Q: The target is a DUF4326 domain-containing protein from Pseudomonadota: MTPQRVQLSRKKGWRMPPNTISVARPGRWGNPFSVLPELAPGTPVGRYVAMPNVEEAVAAFRRWLEEDPAGRRLAEEAKAQLAGRNLACWCPLDGPCHAQVLLELVNSRS

The starting antibody Fv is: VH: EVQLVQSGAEVKKPGASVKVSCKASGYTSTDVSYHWVRQAPGQGLEWIGGIFLDDGYTKYRRKFQGRVTMTADTSTSTVYMELSSLRSEDTAVYYCTRREDGGPPEVLDYWGQGTLVTVSS VL: DVQVTQSPSSLSASVGDRVTITCRSSQSFYDYNSPDDMSWYLHKPGKAPQLLIYGVSNRASGVPDRFSGSGSGTDFTLTISSLQPEDFATYYCLQNYLLLFTFGQGTKVEIK

Folding the sequences together gives this model.
Amino acid sequence: MTPQRVQLSRKKGWRMPPNTISVARPGRWGNPFSVLPELAPGTPVGRYVAMPNVEEAVAAFRRWLEEDPAGRRLAEEAKAQLAGRNLACWCPLDGPCHAQVLLELVNSRS
Amino acid sequence: EVQLVQSGAEVKKPGASVKVSCKASGYTSTDVSYHWVRQAPGQGLEWIGGIFLDDGYTKYRRKFQGRVTMTADTSTSTVYMELSSLRSEDTAVYYCTRREDGGPPEVLDYWGQGTLVTVSS
Amino acid sequence: DVQVTQSPSSLSASVGDRVTITCRSSQSFYDYNSPDDMSWYLHKPGKAPQLLIYGVSNRASGVPDRFSGSGSGTDFTLTISSLQPEDFATYYCLQNYLLLFTFGQGTKVEIK
């Protein structure tokens, strides 16, 4: 089975599929780059950083995993813990999501 | 099933500090947050703050900033709230609460039994 | 800071009545892909609070169908379609905005 994105749902009766981990905020796998278009990009808001849109937030997450010491530590933990698992978030499946960044990171052939 | 068991009732004088514990039993993930909520006599519920166990991040309501400290001991599955410089207005029942593992984020499903803190001279 | 205004502060009702409680937030919530994070709680003296509704409109496990939630933006409503004897309690809404939780003032539902 190829690991895939899953969209979380609040609908009555919806259940997390087997072999699936949530990567939504505020959990540790959440994207710290939040879409807050009323704030200047890069403005810190608690544990989050404001971004103007979802594309920028996902791009910032990708760079952060590659370049920031905390991001690199999370990337190593993700490879250990998320490989082979479906990753769930609230994002529409046909749109950008940091879950896709994590899937690519942890399931790449090495 | 997660169960939250809090420490017992406390009686304190104004100016003292109190430290309330909340122990989780059953299997739990450390990838969660715990929150503290209080109710003073005749008043509504009031969120005090929360602690995220994965990175130790804390967020406190402004009126408690400087007087409250939240900590966790993941080896014993216990979280703590310490409130200093107590006033009579701090007399309340203090609840710890957390979300269900794997449930919707930031939903407070599990609640401790409450700890009465009485501040009197 | 976000302010959450709940109304009414109290009401008297009879078993079988339809009850409506509202909350208004001073701030519309814009978490990407998870807008409007409003939940509702029931609280009885001597008991811990109990989750009723999360994500604006979803009933928690074991919550009867007579409880429903609705709303969007800054305005949210809890409805009890036919009040039962066990529903006399105080109800609270809770908004989460960027990890800052804010309760409404509460609505005490009393028997008429």

A: All structures and binding changes here are computed rather than measured, with each outcome reflecting how a structure prediction model scores that variant's interface.

Q: Numbering each chain sequentially, with H: for heavy, L: for light and no prefix for the target, what do H:Y57R and L:R59Y do?

A: Together they are predicted to weaken binding. H:Y57 originally lies against target G46 and R47, while L:R59 sits near the like-charged K12. The variant cannot be placed reliably, so its contacts are unknown. An arginine facing R47 might be repelled, but either mutation could be responsible.

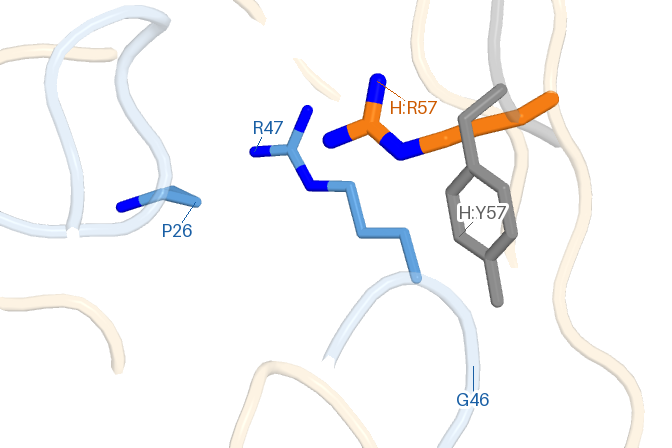
H:Y57R is shown near target P26, G46 and R47, with the old side chain gray, the new one orange and target residues blue. In every panel, a dashed line is a polar contact in that particular model; the discussion ignores those that don't recur across predictions.

Q: What about L:G55S with L:L98Y?

A: This pair is inferior to the starting design by the score. Beforehand, L:G55 in CDR-L2 only grazes R10, and L:L98 in CDR-L3 rests on the hydrophobic L36 and V45. Tyrosine may be too bulky for that patch, though with two mutations and no dependable pose, that is a guess.

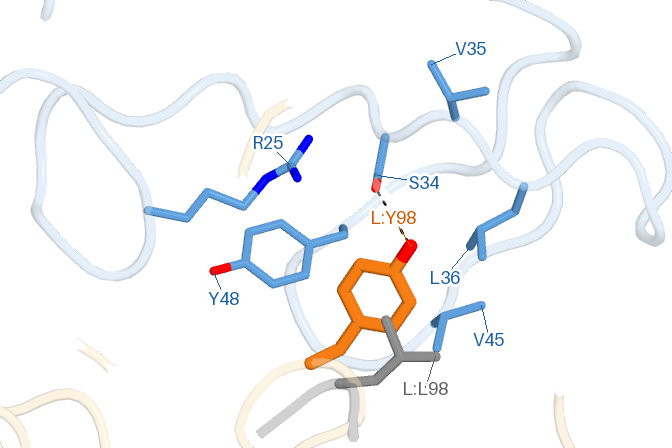
L:L98Y is shown with target residues including L36, V45 and Y48.

Q: And L:R59K alone?

A: Predicted binding is essentially unchanged, so the starting design stays. Lysine keeps the positive charge in CDR-L2 but has no consistent contact with K12 or any other target residue. Elsewhere, L:D31 gains a hydrogen bond to target S34, and H:E106 leaves P26.

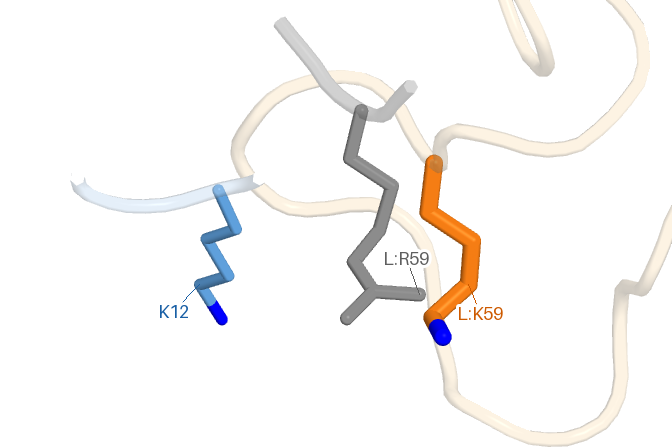
L:R59K is shown with target K12.

Q: How does H:Y57W fare?

A: It is expected to reduce affinity. The tyrosine in CDR-H2 lies against G46 and R47, whereas the tryptophan variant has no trustworthy pose. Since this mutation stands alone, it suggests that being aromatic is not enough here: tyrosine's size or hydroxyl may matter.

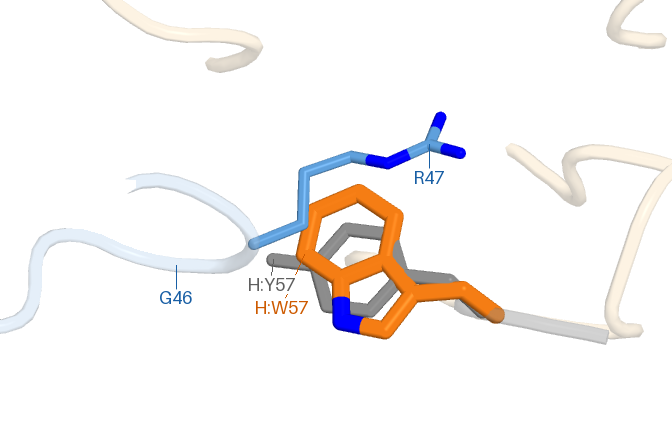
H:Y57W is laid onto the earlier design's pose beside target G46 and R47.

Q: What happens with H:D54F and L:N33D?

A: They are predicted to strengthen binding greatly, and both enter the running best. In CDR-H2, H:D54 had a salt bridge to R47 and a hydrogen bond to the R28 backbone; phenylalanine gives these up and lies across G27, R28 and R47. In CDR-L1, L:N33D trades contact with W90 for a salt bridge to R25. H:E106 also gains a salt bridge to R10. An aromatic ring can suit arginine's flat tip and aliphatic stem, and aspartate complements its charge, but this step cannot divide the credit.

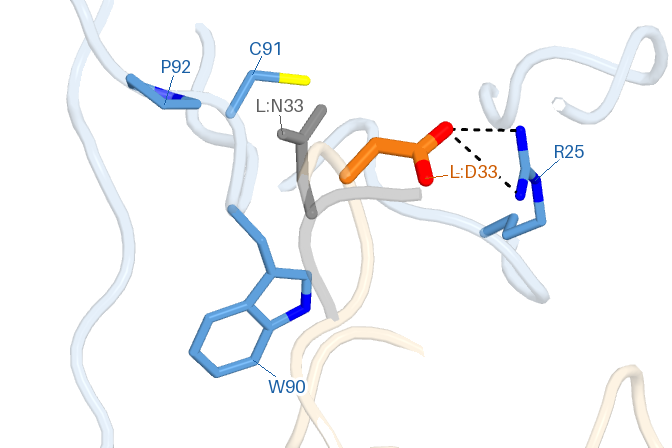
L:N33D is shown with target R25, W90, C91 and P92.

Q: From there, what do H:F54Q and L:Y32D do?

A: By the score, they are inferior to the running best. Glutamine keeps only R28 of the phenylalanine's partners. L:Y32 had nestled against V54, C91 and P92 and hydrogen-bonded to the P96 backbone, while aspartate merely brushes V35 and V54. Losing either ring's packing could explain the decline.

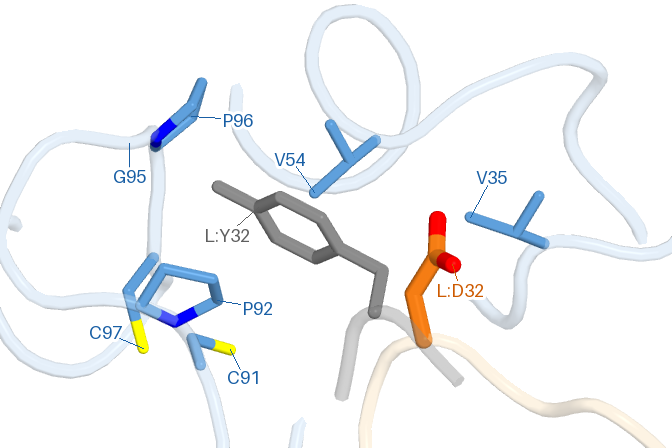
L:Y32D is shown with target residues including V54, C91, P92 and P96.

Q: What about H:P104R with H:E106Q, in CDR-H3?

A: Expected affinity stays about level, and neither is kept. Where proline hardly reached R10, arginine hydrogen-bonds to the S9 backbone and leans on W14. Glutamine exchanges the R10 salt bridge for a hydrogen bond to the R25 backbone. The gains and losses may cancel.

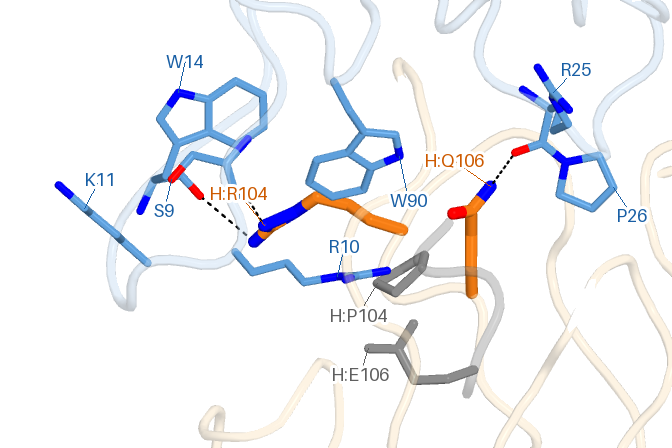
H:P104R and H:E106Q are shown near target S9, R10, W14 and R25, with the old binder laid onto the new pose.

Q: And H:P104V by itself?

A: It scores about the same, leaving the running best in place. Valine reaches the hydrophobic L8 and W90, and the H:G102 backbone gains a hydrogen bond to S22, but L:L98 loses Y48. The added packing brings no clear net benefit.

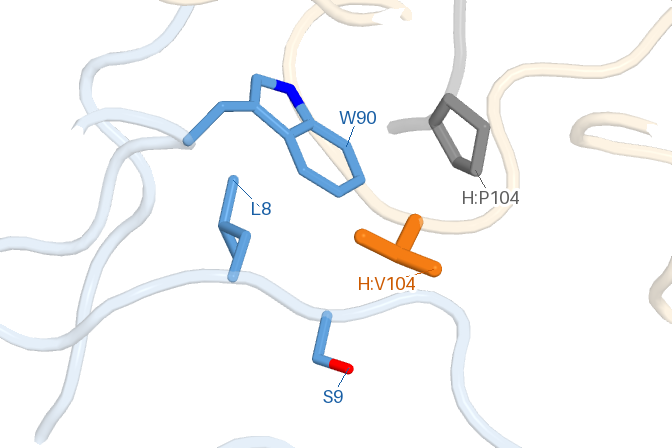
H:P104V is shown near target L8, S9 and W90, with the old binder laid onto the new pose.

Q: What comes of H:Y57N with L:D33Q?

A: Binding is predicted to weaken sharply. In the running best, H:Y57 touches G46 and R47 and hydrogen-bonds to the R47 backbone, while L:D33 pairs with R25. The variant's placement is uncertain, but removing the ring, the charge or both plausibly accounts for the loss.

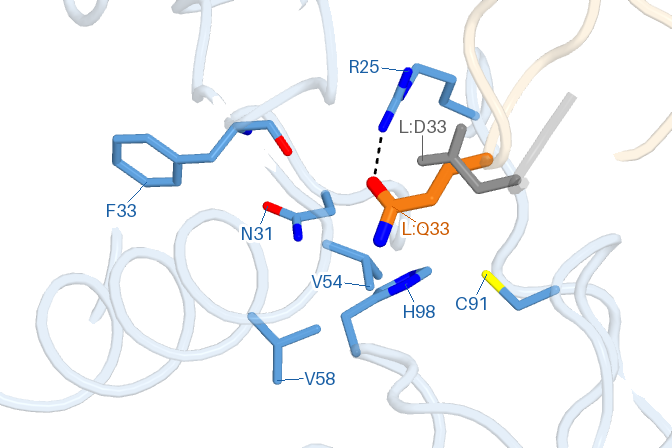
L:D33Q is shown with target residues including R25, V54 and C91.

Q: How about H:Y57G with L:L99Y?

A: That variant is far inferior by the score. Glycine has no side chain to replace tyrosine's hold on G46 and R47, and makes no lasting contact. In CDR-L3, L:L99Y keeps P26 and Y48 but swaps R47 for R25. Both positions thus let go of R47, which may be the cost.

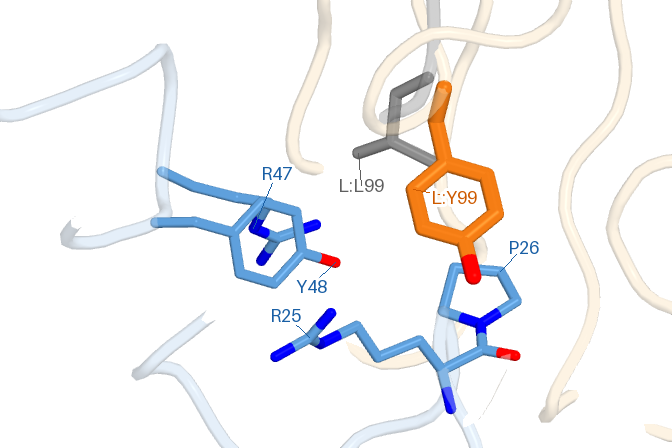
L:L99Y is shown with target R25, P26, R47 and Y48.

Q: And if L:L99Y comes with H:Y57E?

A: This is expected to reduce affinity greatly. No reliable pose shows what becomes of the old contacts with P26, G46, R47 and Y48. Glutamate might seem a natural partner for R47, yet it does not rescue this combination. The share due to L:L99Y remains unresolved.

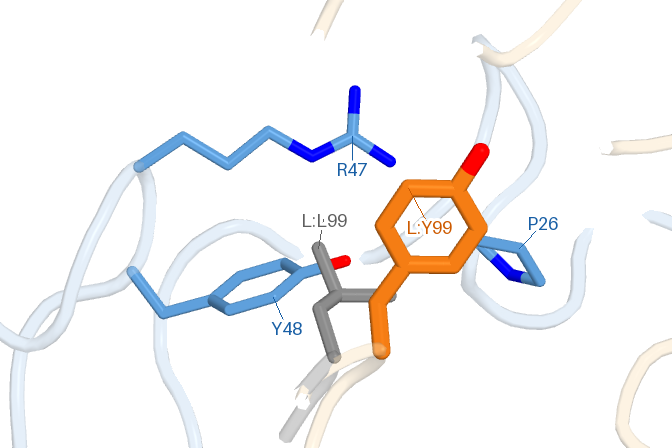
L:L99Y is shown beside target P26, R47 and Y48.

Q: What does H:D101L do?

A: It is predicted to strengthen binding and joins the running best. This CDR-H3 position shifts its contact from G27 to P26, whose nonpolar ring may suit leucine better than a charged side chain. Elsewhere, H:P104 gains W90 and L:Y30 gains V35, while H:F52 loses R47, H:Y57 loses G46, and the H:E106 salt bridge to R10 disappears. The benefit may therefore involve a wider readjustment.

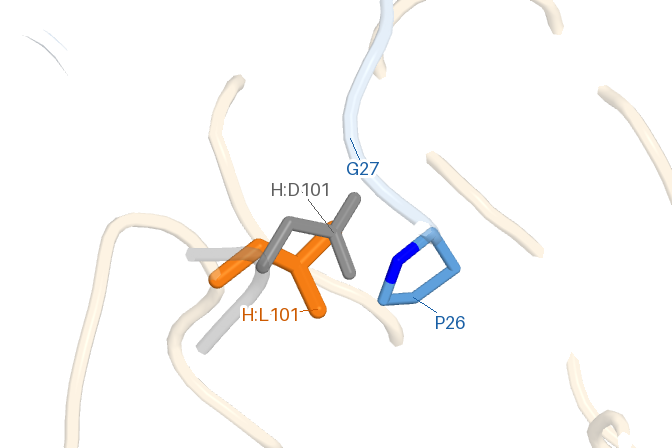
H:D101L is shown with target P26 and G27.

Q: What is the effect of L:D37P?

A: The score rates it far inferior to the running best. Both aspartate and proline only skim R10, so direct contacts do not explain the drop. Proline restricts the backbone and may distort CDR-L1, where L:P35 loses W90. H:P104 also loses W14, and salt bridges gained to R10 and R25 apparently do not compensate.

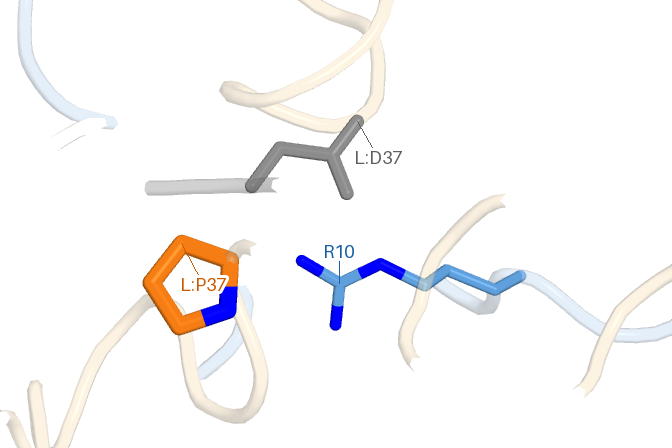
L:D37P is shown with target R10.

Q: What about H:Y57E together with L:Y32D?

A: They are predicted to weaken binding substantially. H:Y57 had rested on R47, and L:Y32 on V54, C91 and P92, with its hydrogen bond to P96. The new contacts cannot be assigned. Each mutation has appeared in another losing pair, consistent with these sites preferring tyrosine to an acid, though neither is isolated.

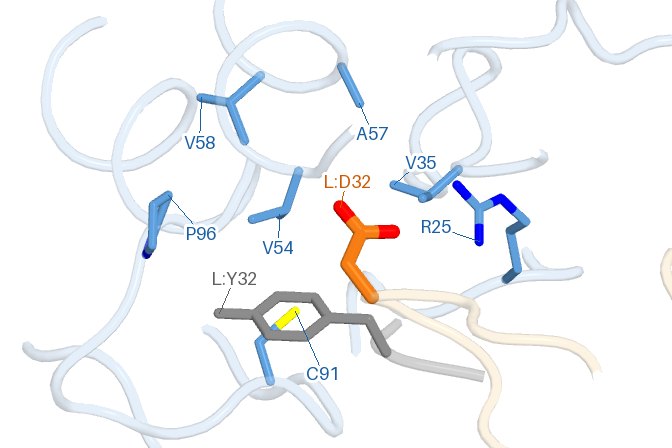
L:Y32D is shown with target residues including V35, V54, C91 and P96.

Q: And H:P105K with L:Y30K?

A: These are expected to enhance affinity, and both are carried forward. H:P105 had no stable contact, and its lysine replacement just grazes R10; L:Y30K gives up V35 without finding a steady partner. Their own contacts do not explain the gain. It may be indirect, since in CDR-H3, H:L101 gains G27 and H:P104 replaces its packing on R10 with a hydrogen bond from its own backbone.

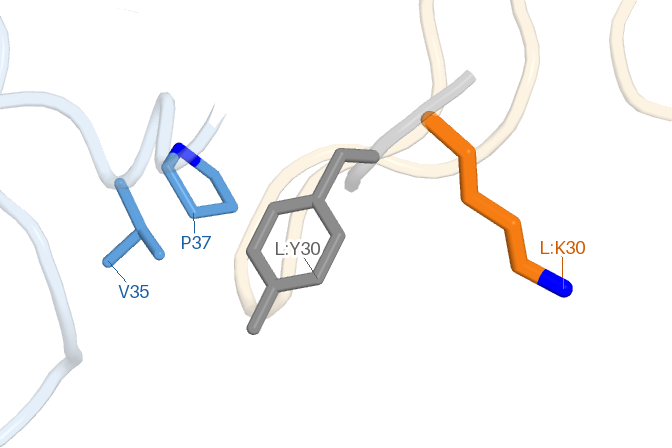
L:Y30K is shown with target V35 and P37.

Q: Which design is best overall?

A: The one carrying H:D54F, H:D101L, H:P105K, L:Y30K and L:N33D. It is far superior to the start by the score, and its interface is predicted with confidence: VH: EVQLVQSGAEVKKPGASVKVSCKASGYTSTDVSYHWVRQAPGQGLEWIGGIFLFDGYTKYRRKFQGRVTMTADTSTSTVYMELSSLRSEDTAVYYCTRRELGGPKEVLDYWGQGTLVTVSS VL: DVQVTQSPSSLSASVGDRVTITCRSSQSFKDYDSPDDMSWYLHKPGKAPQLLIYGVSNRASGVPDRFSGSGSGTDFTLTISSLQPEDFATYYCLQNYLLLFTFGQGTKVEIK

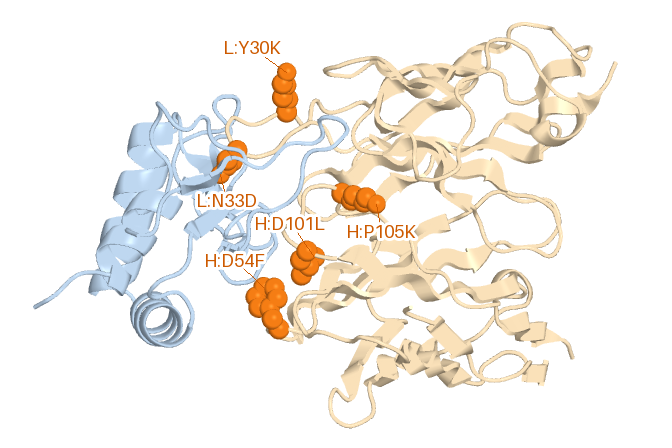
The final complex is shown with the target pale blue, the binder pale orange and side chains that differ from the start as orange spheres.

Q: What does this target want from a binder?

A: The predictions favor aromatic and nonpolar side chains over P26, G27, R28 and R47, supplied by H:F52, H:F54, H:Y57, H:L101 and L:L99. Nearby, L:L98 covers L36, V45 and Y48. L:Y32 provides a ring against V54, C91 and P92 plus a hydrogen bond to the P96 backbone, while L:P35 and H:P104 rest on W90 and W14, respectively.

They also favor acids at particular spots: L:D31 and L:D33 at R25, supported by a hydrogen bond from L:S34, and H:D55 at R47. CDR-H3 adds hydrogen bonds from its backbone to S22 and R10, and its position 104 appears tolerant of different side chains.

The predictions argue against proline at L:D37 and against replacing H:Y57, where every variant loses, although only tryptophan is tested alone. On the less certain evidence of paired mutations, they also disfavor trading the H:F54 or L:Y32 rings for polar side chains, neutralizing L:D33, or enlarging L:L98 or L:L99 to tyrosine.